Antibody Fv design against a Clostridium immunoglobulin-like domain

The site on this Clostridium immunoglobulin-like domain-containing protein posed a mixed chemical problem. Two neighboring loop tryptophans offered broad nonpolar surfaces, but around them lay a lysine, an aspartate and glutamines, which are costly to bury without polar partners. None of these binders was made or assayed, and all structures and binding effects are predictions.

Target sequence: MSNVPEKEAPVISGVKDVNLNINDKFNPLDGVSASDKTDGDLTSKIKVTGTVDTSKAGTYKLTYEVSNSKGVKTTKTCTVTVGTPAQNDTYDPSKVYNGGDKVVYNGKQYLCKWWVQGQAPGTTDAWQAL

Starting Fv: VH: QVQLQQSRAELARPGASVKMSCKASGYSFISGPIQWVKQRPGQALEWIGYIFPLIDEVKNNQKFKDKATLTADKSSSTAYMQLSSLTSDDSAVYYCARLENGNVYWGQGTTLTVSS VL: DIVLTQSPAILSVTPGDSVSLSCRASQSVLNSLHWYQQRSHESPRLLITYATTLISGIPSRFSGNGSGTDFTLNINSVETEDFGMYFCQQMGKSPFTFGGGTKLEIK

Predicted structure:
Amino acid sequence: MSNVPEKEAPVISGVKDVNLNINDKFNPLDGVSASDKTDGDLTSKIKVTGTVDTSKAGTYKLTYEVSNSKGVKTTKTCTVTVGTPAQNDTYDPSKVYNGGDKVVYNGKQYLCKWWVQGQAPGTTDAWQAL
Amino acid sequence: QVQLQQSRAELARPGASVKMSCKASGYSFISGPIQWVKQRPGQALEWIGYIFPLIDEVKNNQKFKDKATLTADKSSSTAYMQLSSLTSDDSAVYYCARLENGNVYWGQGTTLTVSS
Amino acid sequence: DIVLTQSPAILSVTPGDSVSLSCRASQSVLNSLHWYQQRSHESPRLLITYATTLISGIPSRFSGNGSGTDFTLNINSVETEDFGMYFCQQMGKSPFTFGGGTKLEIK
Repeated sequence: MSNVPEKEAPVISGVKDVNLNINDKFNPLDGVSASDKTDGDLTSKIKVTGTVDTSKAGTYKLTYEVSNSKGVKTTKTCTVTVGTPAQNDTYDPSKVYNGGDKVVYNGKQYLCKWWVQGQAPGTTDAWQAL
Repeated sequence: QVQLQQSRAELARPGASVKMSCKASGYSFISGPIQWVKQRPGQALEWIGYIFPLIDEVKNNQKFKDKATLTADKSSSTAYMQLSSLTSDDSAVYYCARLENGNVYWGQGTTLTVSS
Repeated sequence: DIVLTQSPAILSVTPGDSVSLSCRASQSVLNSLHWYQQRSHESPRLLITYATTLISGIPSRFSGNGSGTDFTLNINSVETEDFGMYFCQQMGKSPFTFGGGTKLEIK
């Protein structure tokens, strides 16, 4: 009847594709956990292969794997894109920005604190330099 | 829908402190500032300051720097304003207001009466 | 601090009249000027953001114009629900000051 230990494999949660700006801080294990029905919490056992150089634009692959005590392995992959300013849109004076939005203006990054309509970074307290 | 529920009216004596609350619902609490505004009877609105939970930023009007202390509790989605060293000039309606999605959403106001 | 001067202080009109309310800033706020309505015993309500942008749900008889230091709120054909206080606020530079208000009252 049932012949596969479908519930014996560990589960890795929180692995997803990530978009970063140049020099963003990045920890590949942030928000990532693992559990197993038999062994419980396996988060400390996760092995990550691949590296991300946040100082260089490009696409990087990370592989997460974990094994339970029975040798059953689970693997997840994600893509980390270290983007140029194109990941944060260049400031567009015709666009309405809302709190949480990020832009590039004159080579610097800014966070929008409340909606902005036609006010450039540096001319209003609504923009926070990053 | 965005809602701000302010704490009930306060009666206080000169020299005391009070702490008012502004509980937010219907939106992401941390993603925008909560500003505080004073209005004495028959008078204009006065900007006290704001707190922006996303980046833990507080901006104060210098006029209120030693009068008003702004804090927030992210887990309960509640902003607070403490007014210290109360005088009769502190008697007013106090509003909280959320800056969100191209609009400003106001609480119903908390009336403070300071009398001896 | 940027001072916002509203005029007139009181404007007495009959329903159906068209009116203009002035807000003048002591220094340029570019377009970071916002208009509020406050009816008696109510919280303020945002009408106009960034000098000219009408807030969703506000009647089209309200409009705003101006930039820099001189701003106007227009009400075309005042209705009875429009009576109350009107305030401008600048949000360009902290502290985000308000004007003294204009009371719109029935003649």

Numbering runs sequentially along each chain. Binder residues are marked VH or VL, and each candidate was compared with the parent sequence, the best design up to that point.

Candidate 1. VH S31L with VL S32R, Y50L and S94H gave a large predicted loss and was dropped. In the parent, VL S32 hydrogen-bonded to target Q119, VL Y50 to the target W115 backbone, and the VL S94 backbone to target D125. The candidate could not be placed reliably, so its contacts and the mutation responsible remained unknown.

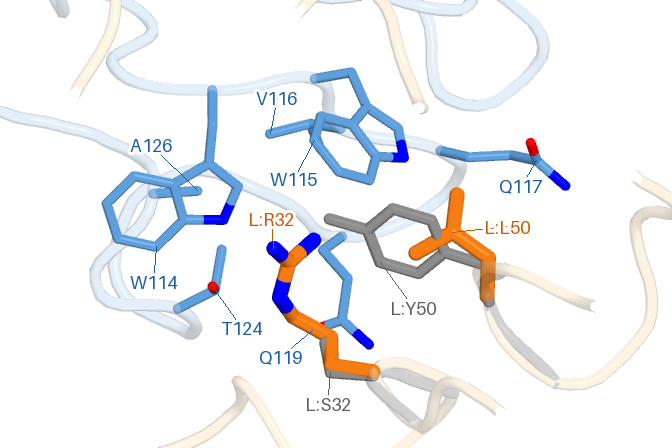
VL Y50L and S32R overlaid on the parent pose near target W115, Q117 and Q119, with old side chains gray, new ones orange and target residues blue. Dashes in these pictures mark polar contacts in a single prediction; the text counts only contacts that most of the models share.

Candidate 2. VL K93V left the modelled interaction essentially unchanged, and the parent stayed. Lysine and valine both only grazed target D125, suggesting that the positive charge contributed little.

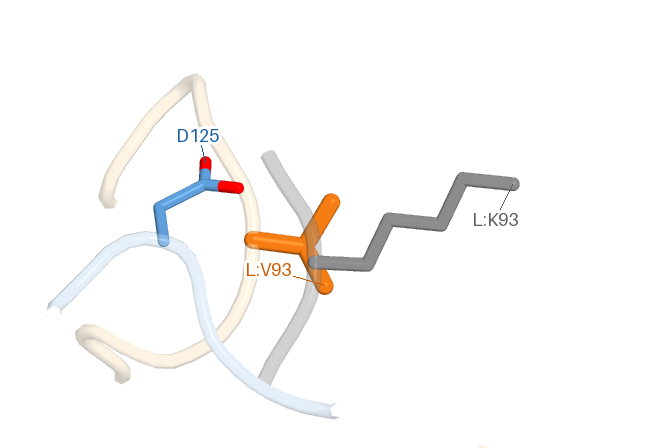
VL K93V beside target D125.

Candidate 3. VH S31G, I55K, E57Y and G102P were together computed to be unfavorable and were discarded. VH K55 packed against target L111, but the neutral tyrosine could not replace the salt bridge from VH E57 to target K113. Losing that charge pair was a plausible cause, though it was not tested alone.

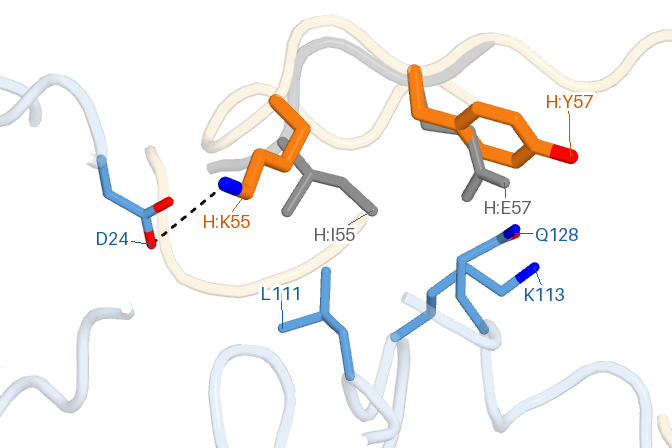
VH E57Y and I55K near target L111, K113 and Q128, with the parent overlaid on the new pose.

Candidate 4. VL K93L produced neither a predicted gain nor a loss and was not kept. Like valine, leucine merely brushed target D125, whose carboxylate offers little to a nonpolar side chain.

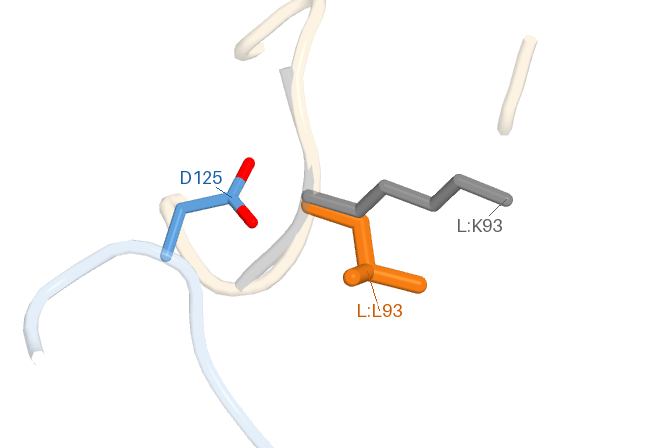
VL K93L beside target D125.

Candidate 5. With VL S94T, the modelled interaction got stronger, and this became the parent sequence. The residue's backbone hydrogen bond to target D125 persisted, while VL F96 stopped packing against that aspartate. These contacts did not explain the gain, although the branched threonine may have steadied CDR-L3.

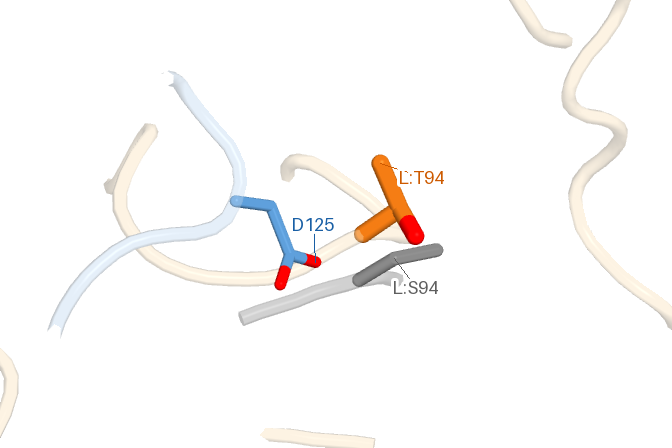
VL S94T beside target D125.

Candidate 6. VL Y50W was far inferior by the score and was rejected. Tryptophan still lay against target W115 and V116, but lost the tyrosine's packing on target Q117 and its hydrogen bond to the target W115 backbone. The bond from VL T53 to target Q117 also disappeared. The larger ring may have fitted poorly here.

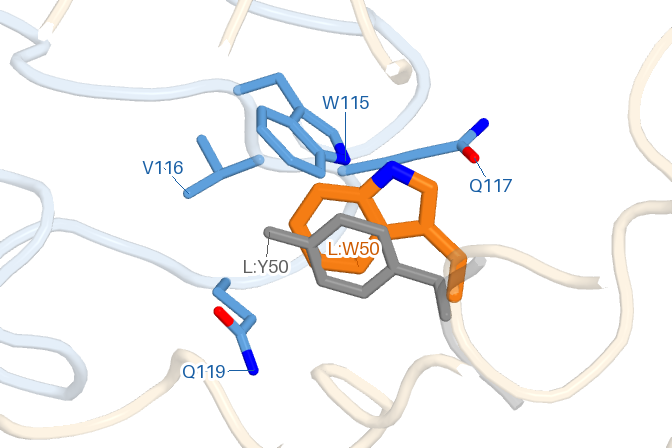
VL Y50W near target W115, V116, Q117 and Q119, with the parent overlaid on the new pose.

Candidate 7. VL M91R made the modelled interaction weaker, so methionine stayed. Arginine retained the main-chain hydrogen bond to target W114 but lost the packing against target W114 and W115. VH L99 and V104 also lost their packing on target W115. The charge probably disturbed this nonpolar cluster.

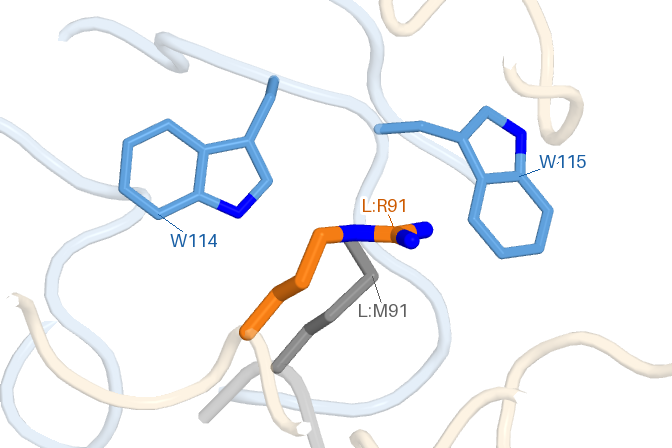
VL M91R beside target W114 and W115.

Candidate 8. VH S31M, G32S, Y50I and N101I brought a large predicted loss, leaving the parent in place. VH I101 gained packing on target V96, N98 and W115. However, VH Y50 had hydrogen-bonded to target K113 and packed on target W114, and isoleucine, lacking both hydroxyl and ring, did neither. That was a likely cause, although the other mutations could have contributed.

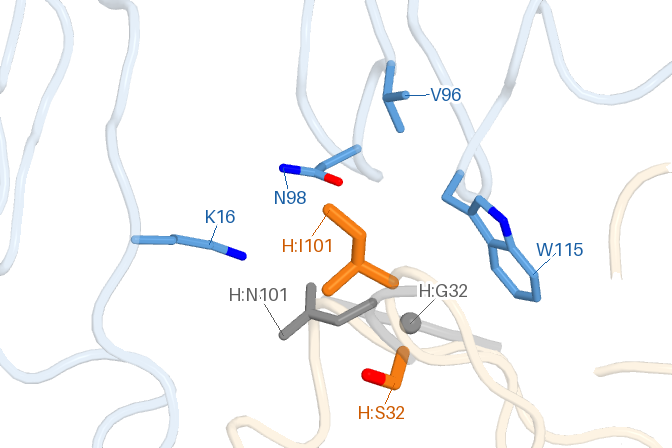
VH N101I and G32S near target K16, V96, N98 and W115, with the parent overlaid on the new pose.

Candidate 9. VL L30F was about level with the parent by the score and was set aside. Phenylalanine packed on target Q119 as leucine had, while VL N31 lost its hydrogen bond to that glutamine. A larger hydrophobe apparently offered no advantage against this polar residue.

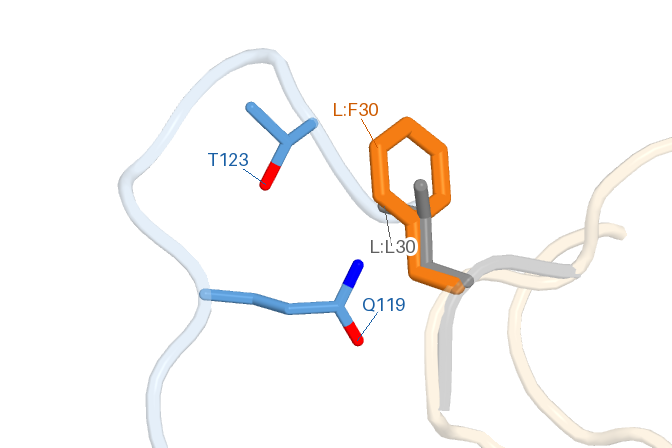
VL L30F near target Q119 and T123, with the parent overlaid on the new pose.

Candidate 10. The pair VH N101G and VL G92L was computed to be favorable, and both were carried forward. VH 101 remained at the fringe of target N98. VL L92 kept the backbone hydrogen bonds to target T124 and D125 and added packing on T124, which glycine had no side chain to supply. VL T94 gained another bond to target D125, and VL Y50 one to target Q119. The leucine packing may have helped, but neither mutation was isolated.

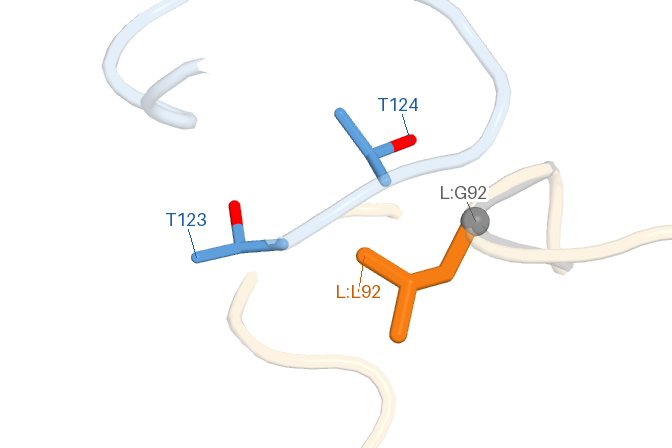
VL G92L near target T123 and T124.

Candidate 11. VH L99V resulted in a predicted loss and was not adopted. Valine still packed against target W114 and W115, while VL Y50 lost its bond to target Q119. The contacts gave no clear explanation, but the shorter side chain may have filled the space beside the tryptophans less well.

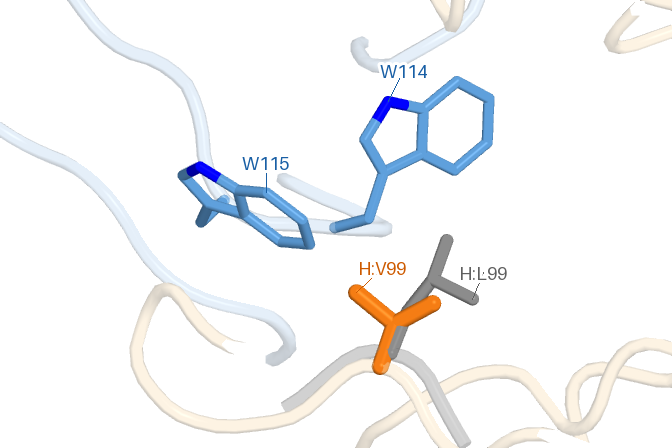
VH L99V beside target W114 and W115.

Candidate 12. VH S31F and V104I with VL L30G and Y50L strengthened the modelled interaction and formed the new parent. VH F31 lightly touched target K16, G99 and G100, VH I104 kept the packing on target W115, and VL G30 only skimmed target Q119. VL L50 packed on target W115 alone, giving up the tyrosine's other contacts, including its hydrogen bonds. Those bonds were thus dispensable in this setting, although VL Y50L had also been part of candidate 1. Aliphatic packing around target W115 may have compensated, but no single mutation could be credited.

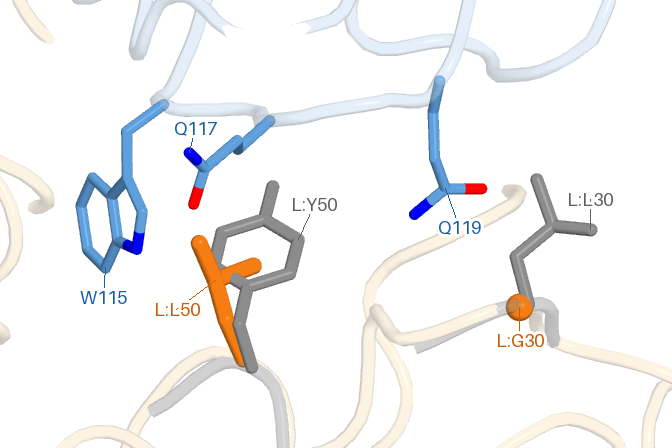
VL Y50L and L30G near target W115, Q117 and Q119, with the parent overlaid on the new pose.

Candidate 13. VH G101T and N103V with VL V29H and K93Y proved inferior by the score, and the parent was retained. VL Y93 hydrogen-bonded to the target T123 backbone and packed along target T123, T124 and D125, where lysine had packed only on D125. VH T101 packed on target N98, while VL H29 lost a faint contact with target Q119. The mostly richer contacts did not account for the result.

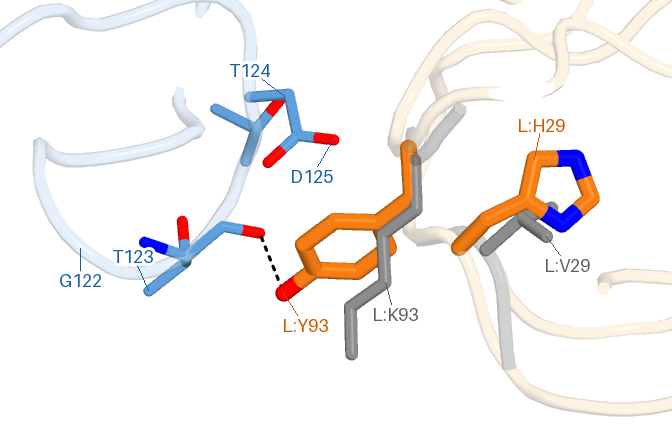
VL K93Y and V29H near target T123, T124 and D125.

Candidate 14. With VH Y50D and I104P, the modelled interaction got much weaker, and both were rejected. Neither new residue held a steady contact, so the tyrosine's hold on target K113 and W114 and the isoleucine's packing on target W115 were gone. Aspartate was probably too short to reach the lysine despite its opposite charge, and proline may have distorted CDR-H3.

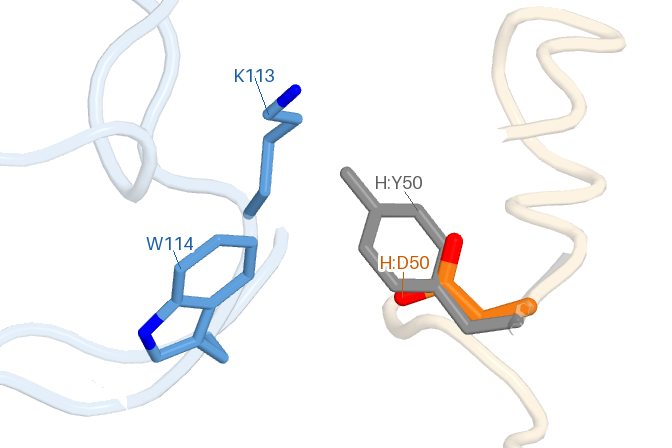
VH Y50D near target K113 and W114.

Candidate 12 was the best design overall, with a confidently modelled interface and a large predicted gain over the start. It carried VH S31F, N101G and V104I, and VL L30G, Y50L, G92L and S94T.

Final Fv: VH: QVQLQQSRAELARPGASVKMSCKASGYSFIFGPIQWVKQRPGQALEWIGYIFPLIDEVKNNQKFKDKATLTADKSSSTAYMQLSSLTSDDSAVYYCARLEGGNIYWGQGTTLTVSS VL: DIVLTQSPAILSVTPGDSVSLSCRASQSVGNSLHWYQQRSHESPRLLITLATTLISGIPSRFSGNGSGTDFTLNINSVETEDFGMYFCQQMLKTPFTFGGGTKLEIK

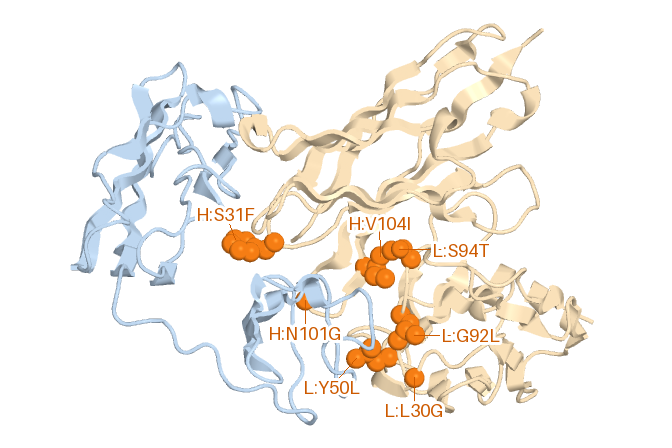
The final complex, with the target pale blue, the binder pale orange and side chains differing from the start as orange spheres.

The predictions favored nonpolar cover for target W114 and W115, supplied by leucine at VH 99, methionine at VL 91, isoleucine at VH 104 and leucine at VL 50. At target K113 they favored an acidic partner at VH 57 and a tyrosine at VH 50 that also reached W114, though these were only altered alongside other mutations. Target T124 and D125 were best met by CDR-L3 backbone hydrogen bonds, with leucine at VL 92 and threonine at VL 94. VL 30 and 93 tolerated several side chains. The predictions argued against arginine at VL 91, tryptophan at VL 50, shortening VH 99 to valine, and combinations that removed the partners of target K113, even when new contacts appeared elsewhere.